# A nanobody against an archaeal 4-vinyl reductase domain protein

The target was an archaeal 4-vinyl reductase (4VR) domain-containing protein, possibly just one domain of it: MFRRFLEAYIDVCNNVVTSSANSVLMFEAGEQAAMDLKTSKIEDIQGEFEKSGMKVAIEVEKKKVRFRIKGLPMRGKECTYCDLLRGFFGGIARKHLDPRYYCKKGAECVPEDEEECIFVAELIG

The starting binder was a 117-residue nanobody (VHH): QVQLQESGGGLVEAGGSLRLSCLGSGLISSFAYMGWFRQAPGKEREFVASIKVSGGSTNYADSVKGRFTISRDNAKNTVYLQMSSLKPEDTAVYYCAGLDYGGNYVWGQGTQVTVSS

Folding the sequences together gives this model.
Amino acid sequence: MFRRFLEAYIDVCNNVVTSSANSVLMFEAGEQAAMDLKTSKIEDIQGEFEKSGMKVAIEVEKKKVRFRIKGLPMRGKECTYCDLLRGFFGGIARKHLDPRYYCKKGAECVPEDEEECIFVAELIG
Amino acid sequence: QVQLQESGGGLVEAGGSLRLSCLGSGLISSFAYMGWFRQAPGKEREFVASIKVSGGSTNYADSVKGRFTISRDNAKNTVYLQMSSLKPEDTAVYYCAGLDYGGNYVWGQGTQVTVSS
Repeated sequence: MFRRFLEAYIDVCNNVVTSSANSVLMFEAGEQAAMDLKTSKIEDIQGEFEKSGMKVAIEVEKKKVRFRIKGLPMRGKECTYCDLLRGFFGGIARKHLDPRYYCKKGAECVPEDEEECIFVAELIG
Repeated sequence: QVQLQESGGGLVEAGGSLRLSCLGSGLISSFAYMGWFRQAPGKEREFVASIKVSGGSTNYADSVKGRFTISRDNAKNTVYLQMSSLKPEDTAVYYCAGLDYGGNYVWGQGTQVTVSS
């Protein structure tokens, strides 16, 4: 029920503002959520996602951080939540690793039966 | 696509000050971050400073902390780099950059800063 409410809200927002403008708003909301979440270390987000039936794997490399999320609700092949999550994961990387991290658009998402996406935050510069 | 144009470069004596400007051809609010990079001859381009366009938070390379200040003026659609206590080591071409919400960079043409001893 809550997921369907959120999806309806997103659809309405896409119609009230342009889809590109709503993409920016979702990114900013995700970034704010990362700042507001009380976390001491980057791995703390895993427990938060598990409360909603999602699993997040985190792989930290020299100039990249990969966030693999499973159980993400998808509508067909479209990633309805990807801008929100991109803002969130980018914010988490900036908060806990380095303020120059940025999560790029173009998350790799697997077909809907897996509901898995990989988000990559890279060091700017 | 928004284009970026730097100005304010030039020759200055060590210890002096210079202010670089970066003007956008379209609204700079279309960027998530704006910043300055520099490249000295024979060296890799390096990060100097950044500002989050929507929130104003800033970040600086250690080599310029306390001497350089990045700021923005939304009314003028411009980002600035105020440089003070300049050293010969600050000699470089300075590039303005915008990072859009997709993670794509937009680069200016660069402006030369030369600090004489």

The site on the target combined helical residues (V24, F27, E28, E31, R86 and R94), the strand residue Y102, and loop residues (P99, R100, K104, K105 and the C-terminal I124 and G125). All structures and binding effects described here are computational predictions, not measurements.

Residues are numbered sequentially along each chain, without an antibody numbering scheme. Each variant was compared with the parent sequence, meaning the best design up to that point.

## V53K

V53K was expected to weaken binding. The binder's V53, in CDR2, had no persistent contact with the target, and with lysine there the complex could not be modelled reliably. No lost contact explained the result, although the new positive charge may have disturbed a loop whose neighboring K52 and S54 bound the target's E28.

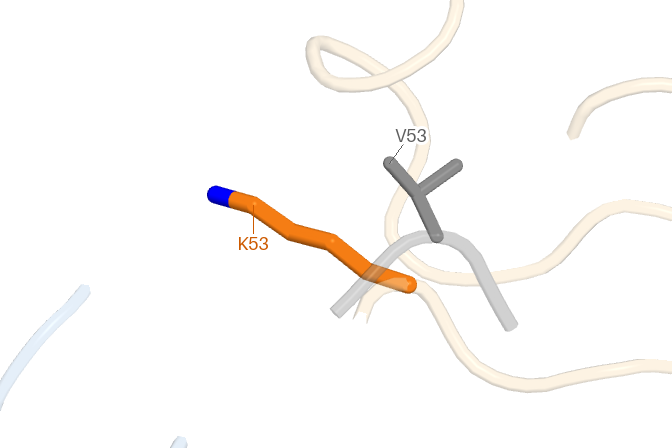
Position 53 in V53K, with no target residue near enough to draw; close-ups show the old side chain in gray, the new one in orange and target residues in blue. The close-ups each come from a single predicted structure, whose polar contacts are dashed; the description keeps to bonds found in a majority of the models.

## G102P

Bearing G102P, the binder was predicted to bind more strongly. Glycine at this CDR3 position made a backbone-to-backbone hydrogen bond with the target's K105, and proline preserved it. Proline restricts the backbone far more than glycine does, so it may have held the loop in a shape suited to binding. This variant became the parent sequence.

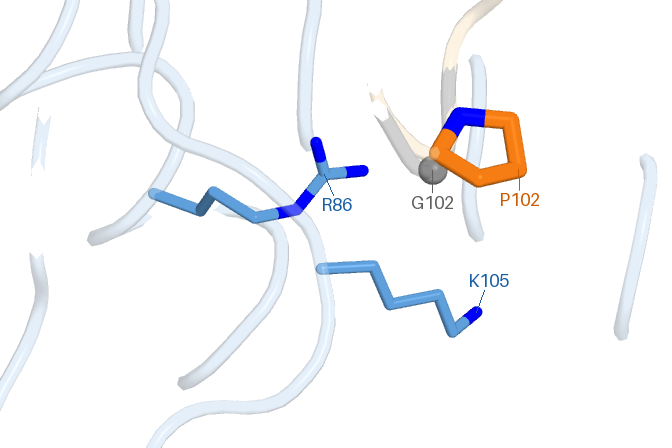
G102P beside the target's R86 and K105.

## S50P

Carrying S50P, the modelled complex appeared far less stable than that of the parent sequence. The binder's S50, at the start of CDR2, had no lasting target contact, and the variant gave no dependable binding geometry. Proline lacks an amide hydrogen and fits poorly in the strand that usually leads into this loop, so the harm may have been to the nanobody's own structure.

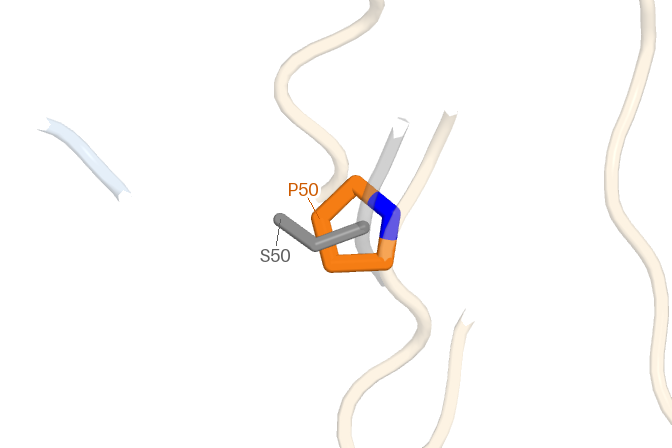
Position 50 in S50P, with no target residue within drawing range.

## Y33Q

Y33Q was classed as reducing predicted affinity. In the parent sequence, Y33 of CDR1 hydrogen-bonded to the target's E31 and R94 and lay against both, as well as the target's Y102. Glutamine only grazed Y102. Although polar, it was apparently too short to bridge these residues.

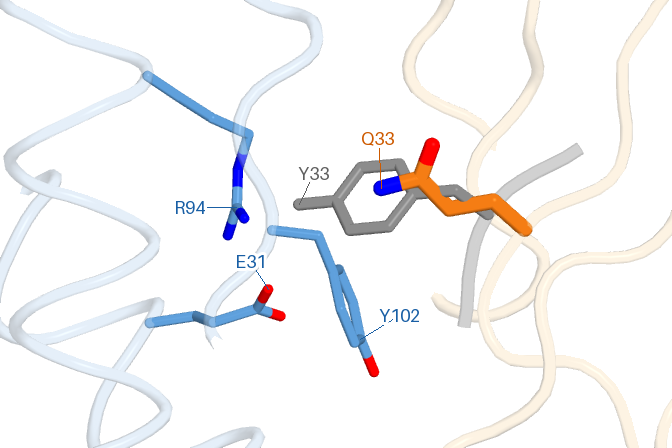
Y33Q with the target's E31, R94 and Y102.

## Y33R

For this binder, Y33R was roughly neutral in predicted binding. Arginine formed a salt bridge with the target's E31 and rested against R94, but it lost the contact with the target's Y102 and brought its positive charge close to that of R94. The gains and costs plausibly cancelled, and tyrosine was retained.

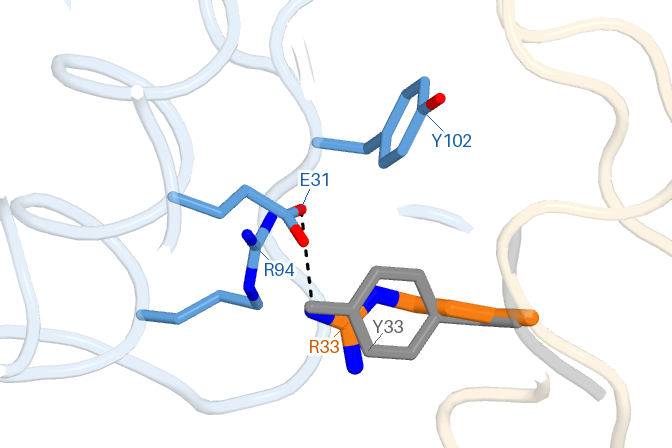
Y33R with the target's E31, R94 and Y102.

## Y101W

Y101W was expected to weaken binding. The binder's Y101, in CDR3, nestled against the target's V24, F27 and E28 and hydrogen-bonded to E28, while its backbone bonded to the target's R86 and Y102. Tryptophan kept the backbone bonds and the contacts with V24 and F27, but left E28 and reached the target's S23, D83, R86 and K105.

Elsewhere, the binder lost the salt bridge from K52 to E28 and the backbone hydrogen bond from D100 to the target's Y102. The larger ring seemed to gain surface at the expense of polar interactions.

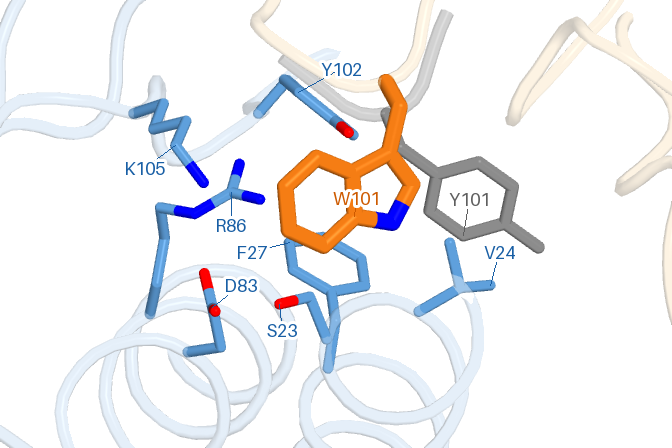
Y101W among the target's S23, V24, F27, D83, R86, Y102 and K105.

## L99I

With L99I, the binder was predicted to hold the target more strongly. Leucine at this CDR3 position touched the target's Y102 and I124, whereas isoleucine touched only Y102, and the binder's F37 also lost contact with the target's G125. The contacts therefore did not explain the gain, though the β-branched side chain may have favored an extended backbone at the base of the loop. L99I joined G102P in the parent sequence.

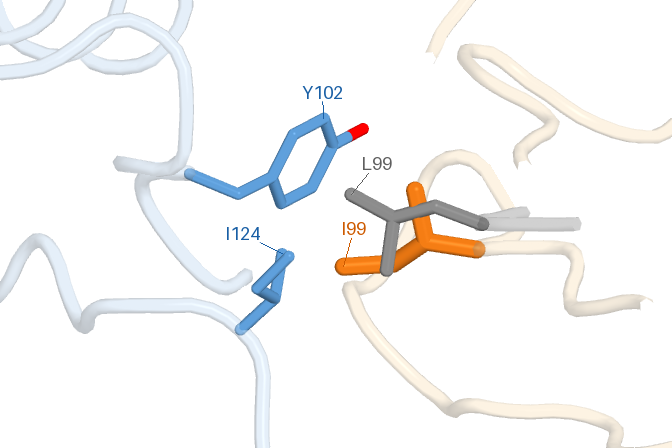
L99I beside the target's Y102 and I124.

## Y101R

With Y101R, the computed complex appeared far less stable than that of the parent sequence. No trustworthy arrangement of the two proteins emerged, so arginine's contacts could not be assessed. The loss of the tyrosine ring, which had covered the target's V24 and F27, was a plausible contributor.

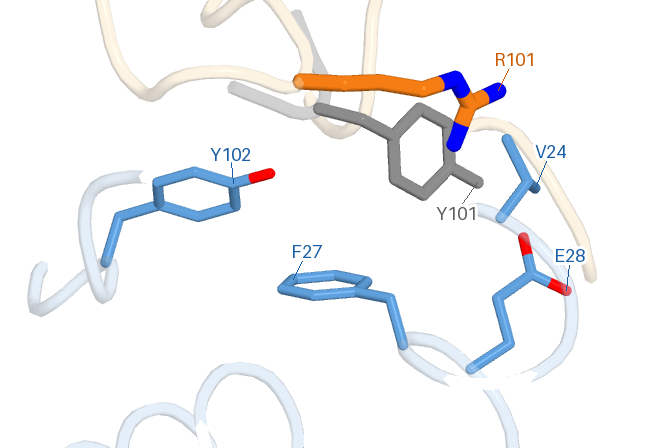
Y101R with the target's V24, F27, E28 and Y102.

## Y105E

Y105E fell in the affinity-enhancing class by prediction. Both tyrosine and glutamate at this CDR3 position lay against the target's I124, and in the variant the binder's F37 regained its contact with the target's G125. A negative charge may have suited the vicinity of the target's K104, although this model showed no salt bridge between them. The parent sequence now carried G102P+L99I+Y105E.

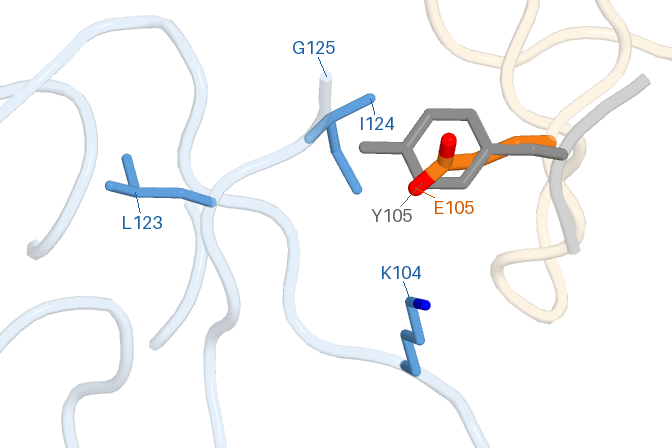
Y105E near the target's K104, L123, I124 and G125.

## G103F

For this binder, G103F severely hindered predicted binding. The binder's G103, in CDR3, only brushed the target's Y102 and K104, and phenylalanine left the complex without a credible model. There may have been no room for a ring, or the loop may have needed a backbone shape that glycine adopts most easily.

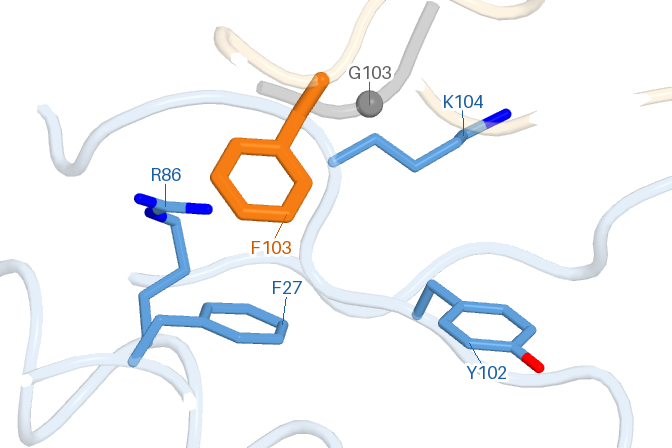
G103F with the target's F27, R86, Y102 and K104.

## Y101G

Y101G was expected to weaken binding greatly. It removed the binder side chain that met the target's V24, F27 and E28, and no reliable complex was obtained. Glycine may also have loosened the CDR3 backbone that bonded to the target's R86 and Y102.

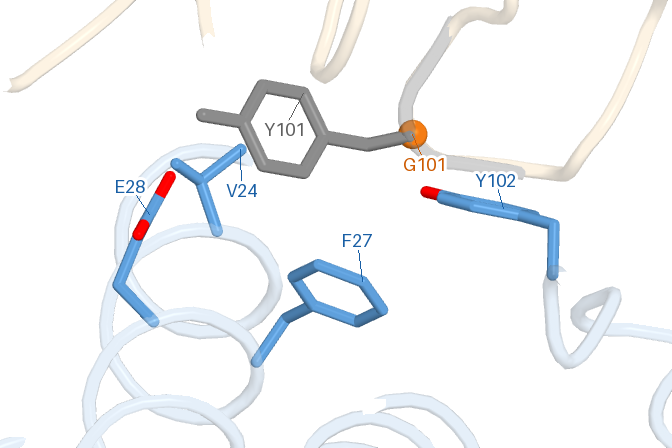
Y101G, laid onto the parent sequence's pose, with the target's V24, F27, E28 and Y102.

## Y101W on G102P+L99I+Y105E

Bearing Y101W in this background, the binder was predicted to bind less strongly. This time tryptophan lay against the same target residues as tyrosine, V24, F27 and E28, and kept the backbone bonds. The hydrogen bond to E28 was missing, as it had been with the earlier tryptophan, which suggested that the tyrosine hydroxyl mattered.

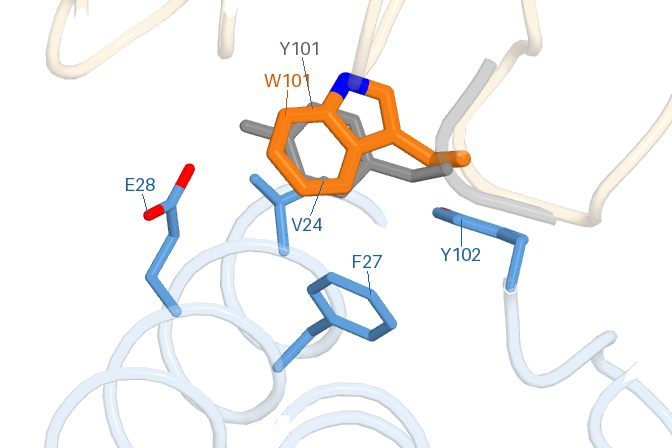
Y101W with the target's V24, F27, E28 and Y102.

## A32Y

Carrying A32Y, the modelled complex appeared less stable than that of the parent sequence. A32 of CDR1 had touched only the target's Y102. Tyrosine added contacts with the target's F27, E31 and R94 and hydrogen-bonded to E31 and R94. However, the binder's Y33 lost its own bonds to those residues and its contact with Y102. The new ring apparently displaced its neighbor from a role it had already filled well.

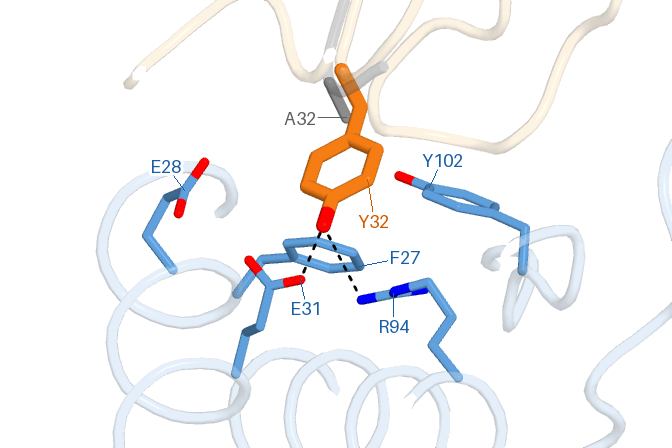
A32Y among the target's F27, E28, E31, R94 and Y102.

## Y101A

The prediction classed Y101A as strongly affinity-reducing. Alanine preserved the backbone bonds to the target's R86 and Y102 but gave up the contacts with V24, F27 and E28, and the binder's K52 lost its salt bridge to E28. A new salt bridge from the binder's E105 to the target's K104 did not compensate. The backbone bonds seemed insufficient without a side chain to cover the helix.

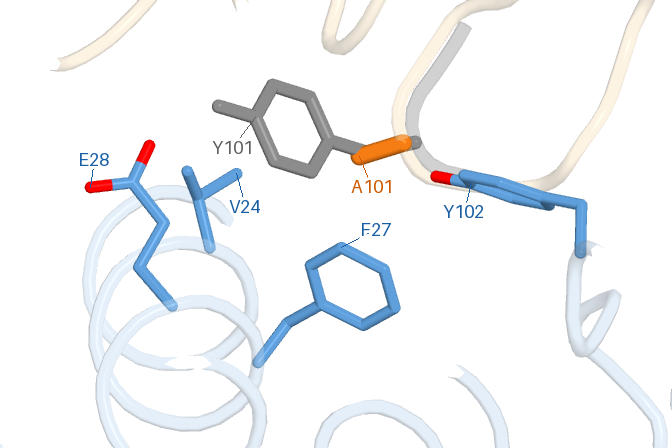
Y101A with the target's V24, F27, E28 and Y102.

## K52S

K52S greatly hindered binding in the prediction. K52 of CDR2 formed salt bridges with the target's E28 and E31, whereas serine only touched and hydrogen-bonded to E28. Other contacts shifted as well: the binder's A32 moved from the target's Y102 to F27, Y33 lost its bonds to E31 and R94 while meeting the target's I124, and S54 gained a backbone hydrogen bond with E28. The lysine probably both offset the acidic patch and kept the binder in register.

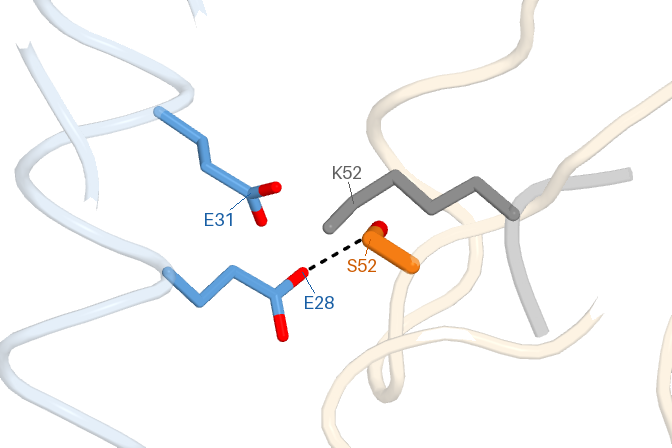
K52S facing the target's E28 and E31.

## Y101R on G102P+L99I+Y105E

In this background, Y101R was expected to weaken binding, though less severely than before. Arginine lay against the target's V24 and F27, formed a salt bridge with E28 and kept the backbone bonds, while the binder's E105 paired with the target's K104. Even with these charge pairs, a flexible chain was apparently a poorer fit than tyrosine's flat ring.

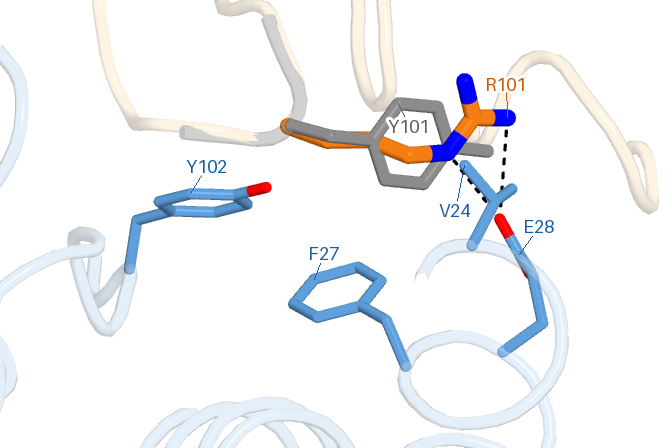
Y101R in the later background, with the target's V24, F27, E28 and Y102.

## The final design

The best design carried L99I+G102P+Y105E, all in CDR3. Its predicted binding was far better than that of the starting binder, and its interface was modelled with confidence.

Its sequence was: QVQLQESGGGLVEAGGSLRLSCLGSGLISSFAYMGWFRQAPGKEREFVASIKVSGGSTNYADSVKGRFTISRDNAKNTVYLQMSSLKPEDTAVYYCAGIDYPGNEVWGQGTQVTVSS

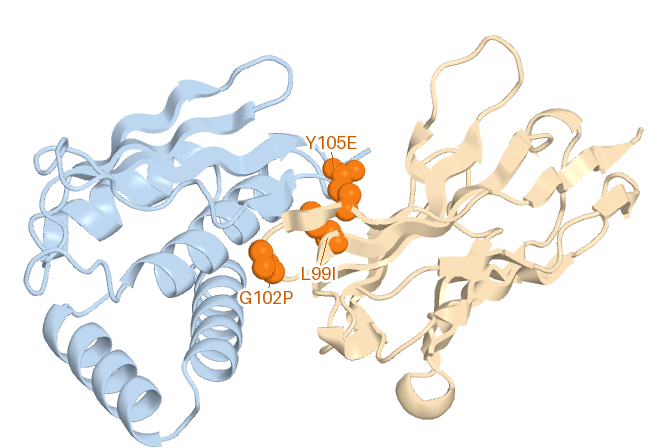
The final complex, with the target in pale blue, the binder in pale orange and the side chains that differ from the start as orange spheres.

## What this target wants from a binder

The predictions favored tyrosine at binder position 101, with its ring against the target's V24 and F27 and its hydroxyl directed at E28. They also favored the positive charge of K52 opposite the target's E28 and E31. Position 33 needed a long side chain with a polar tip to reach the target's E31 and R94, and tyrosine and arginine served about equally.

Around these anchors, the models preferred isoleucine at binder position 99, against the target's Y102 and I124, proline at 102, against the target's K105, and glutamate at 105, against I124. The CDR3 backbone bonded to the target's R86, Y102 and K105, while the framework residues F37, F47 and W107 covered the target's loops at P99, R100, I124 and G125.

The predictions argued against aromatic bulk at binder positions 32 and 103, proline at 50, lysine at 53, the shorter polar side chains tried at 33 and 52, and every replacement tried at 101. New contacts were a poor bargain when they displaced the existing bonds to the target's E28, E31 and R94.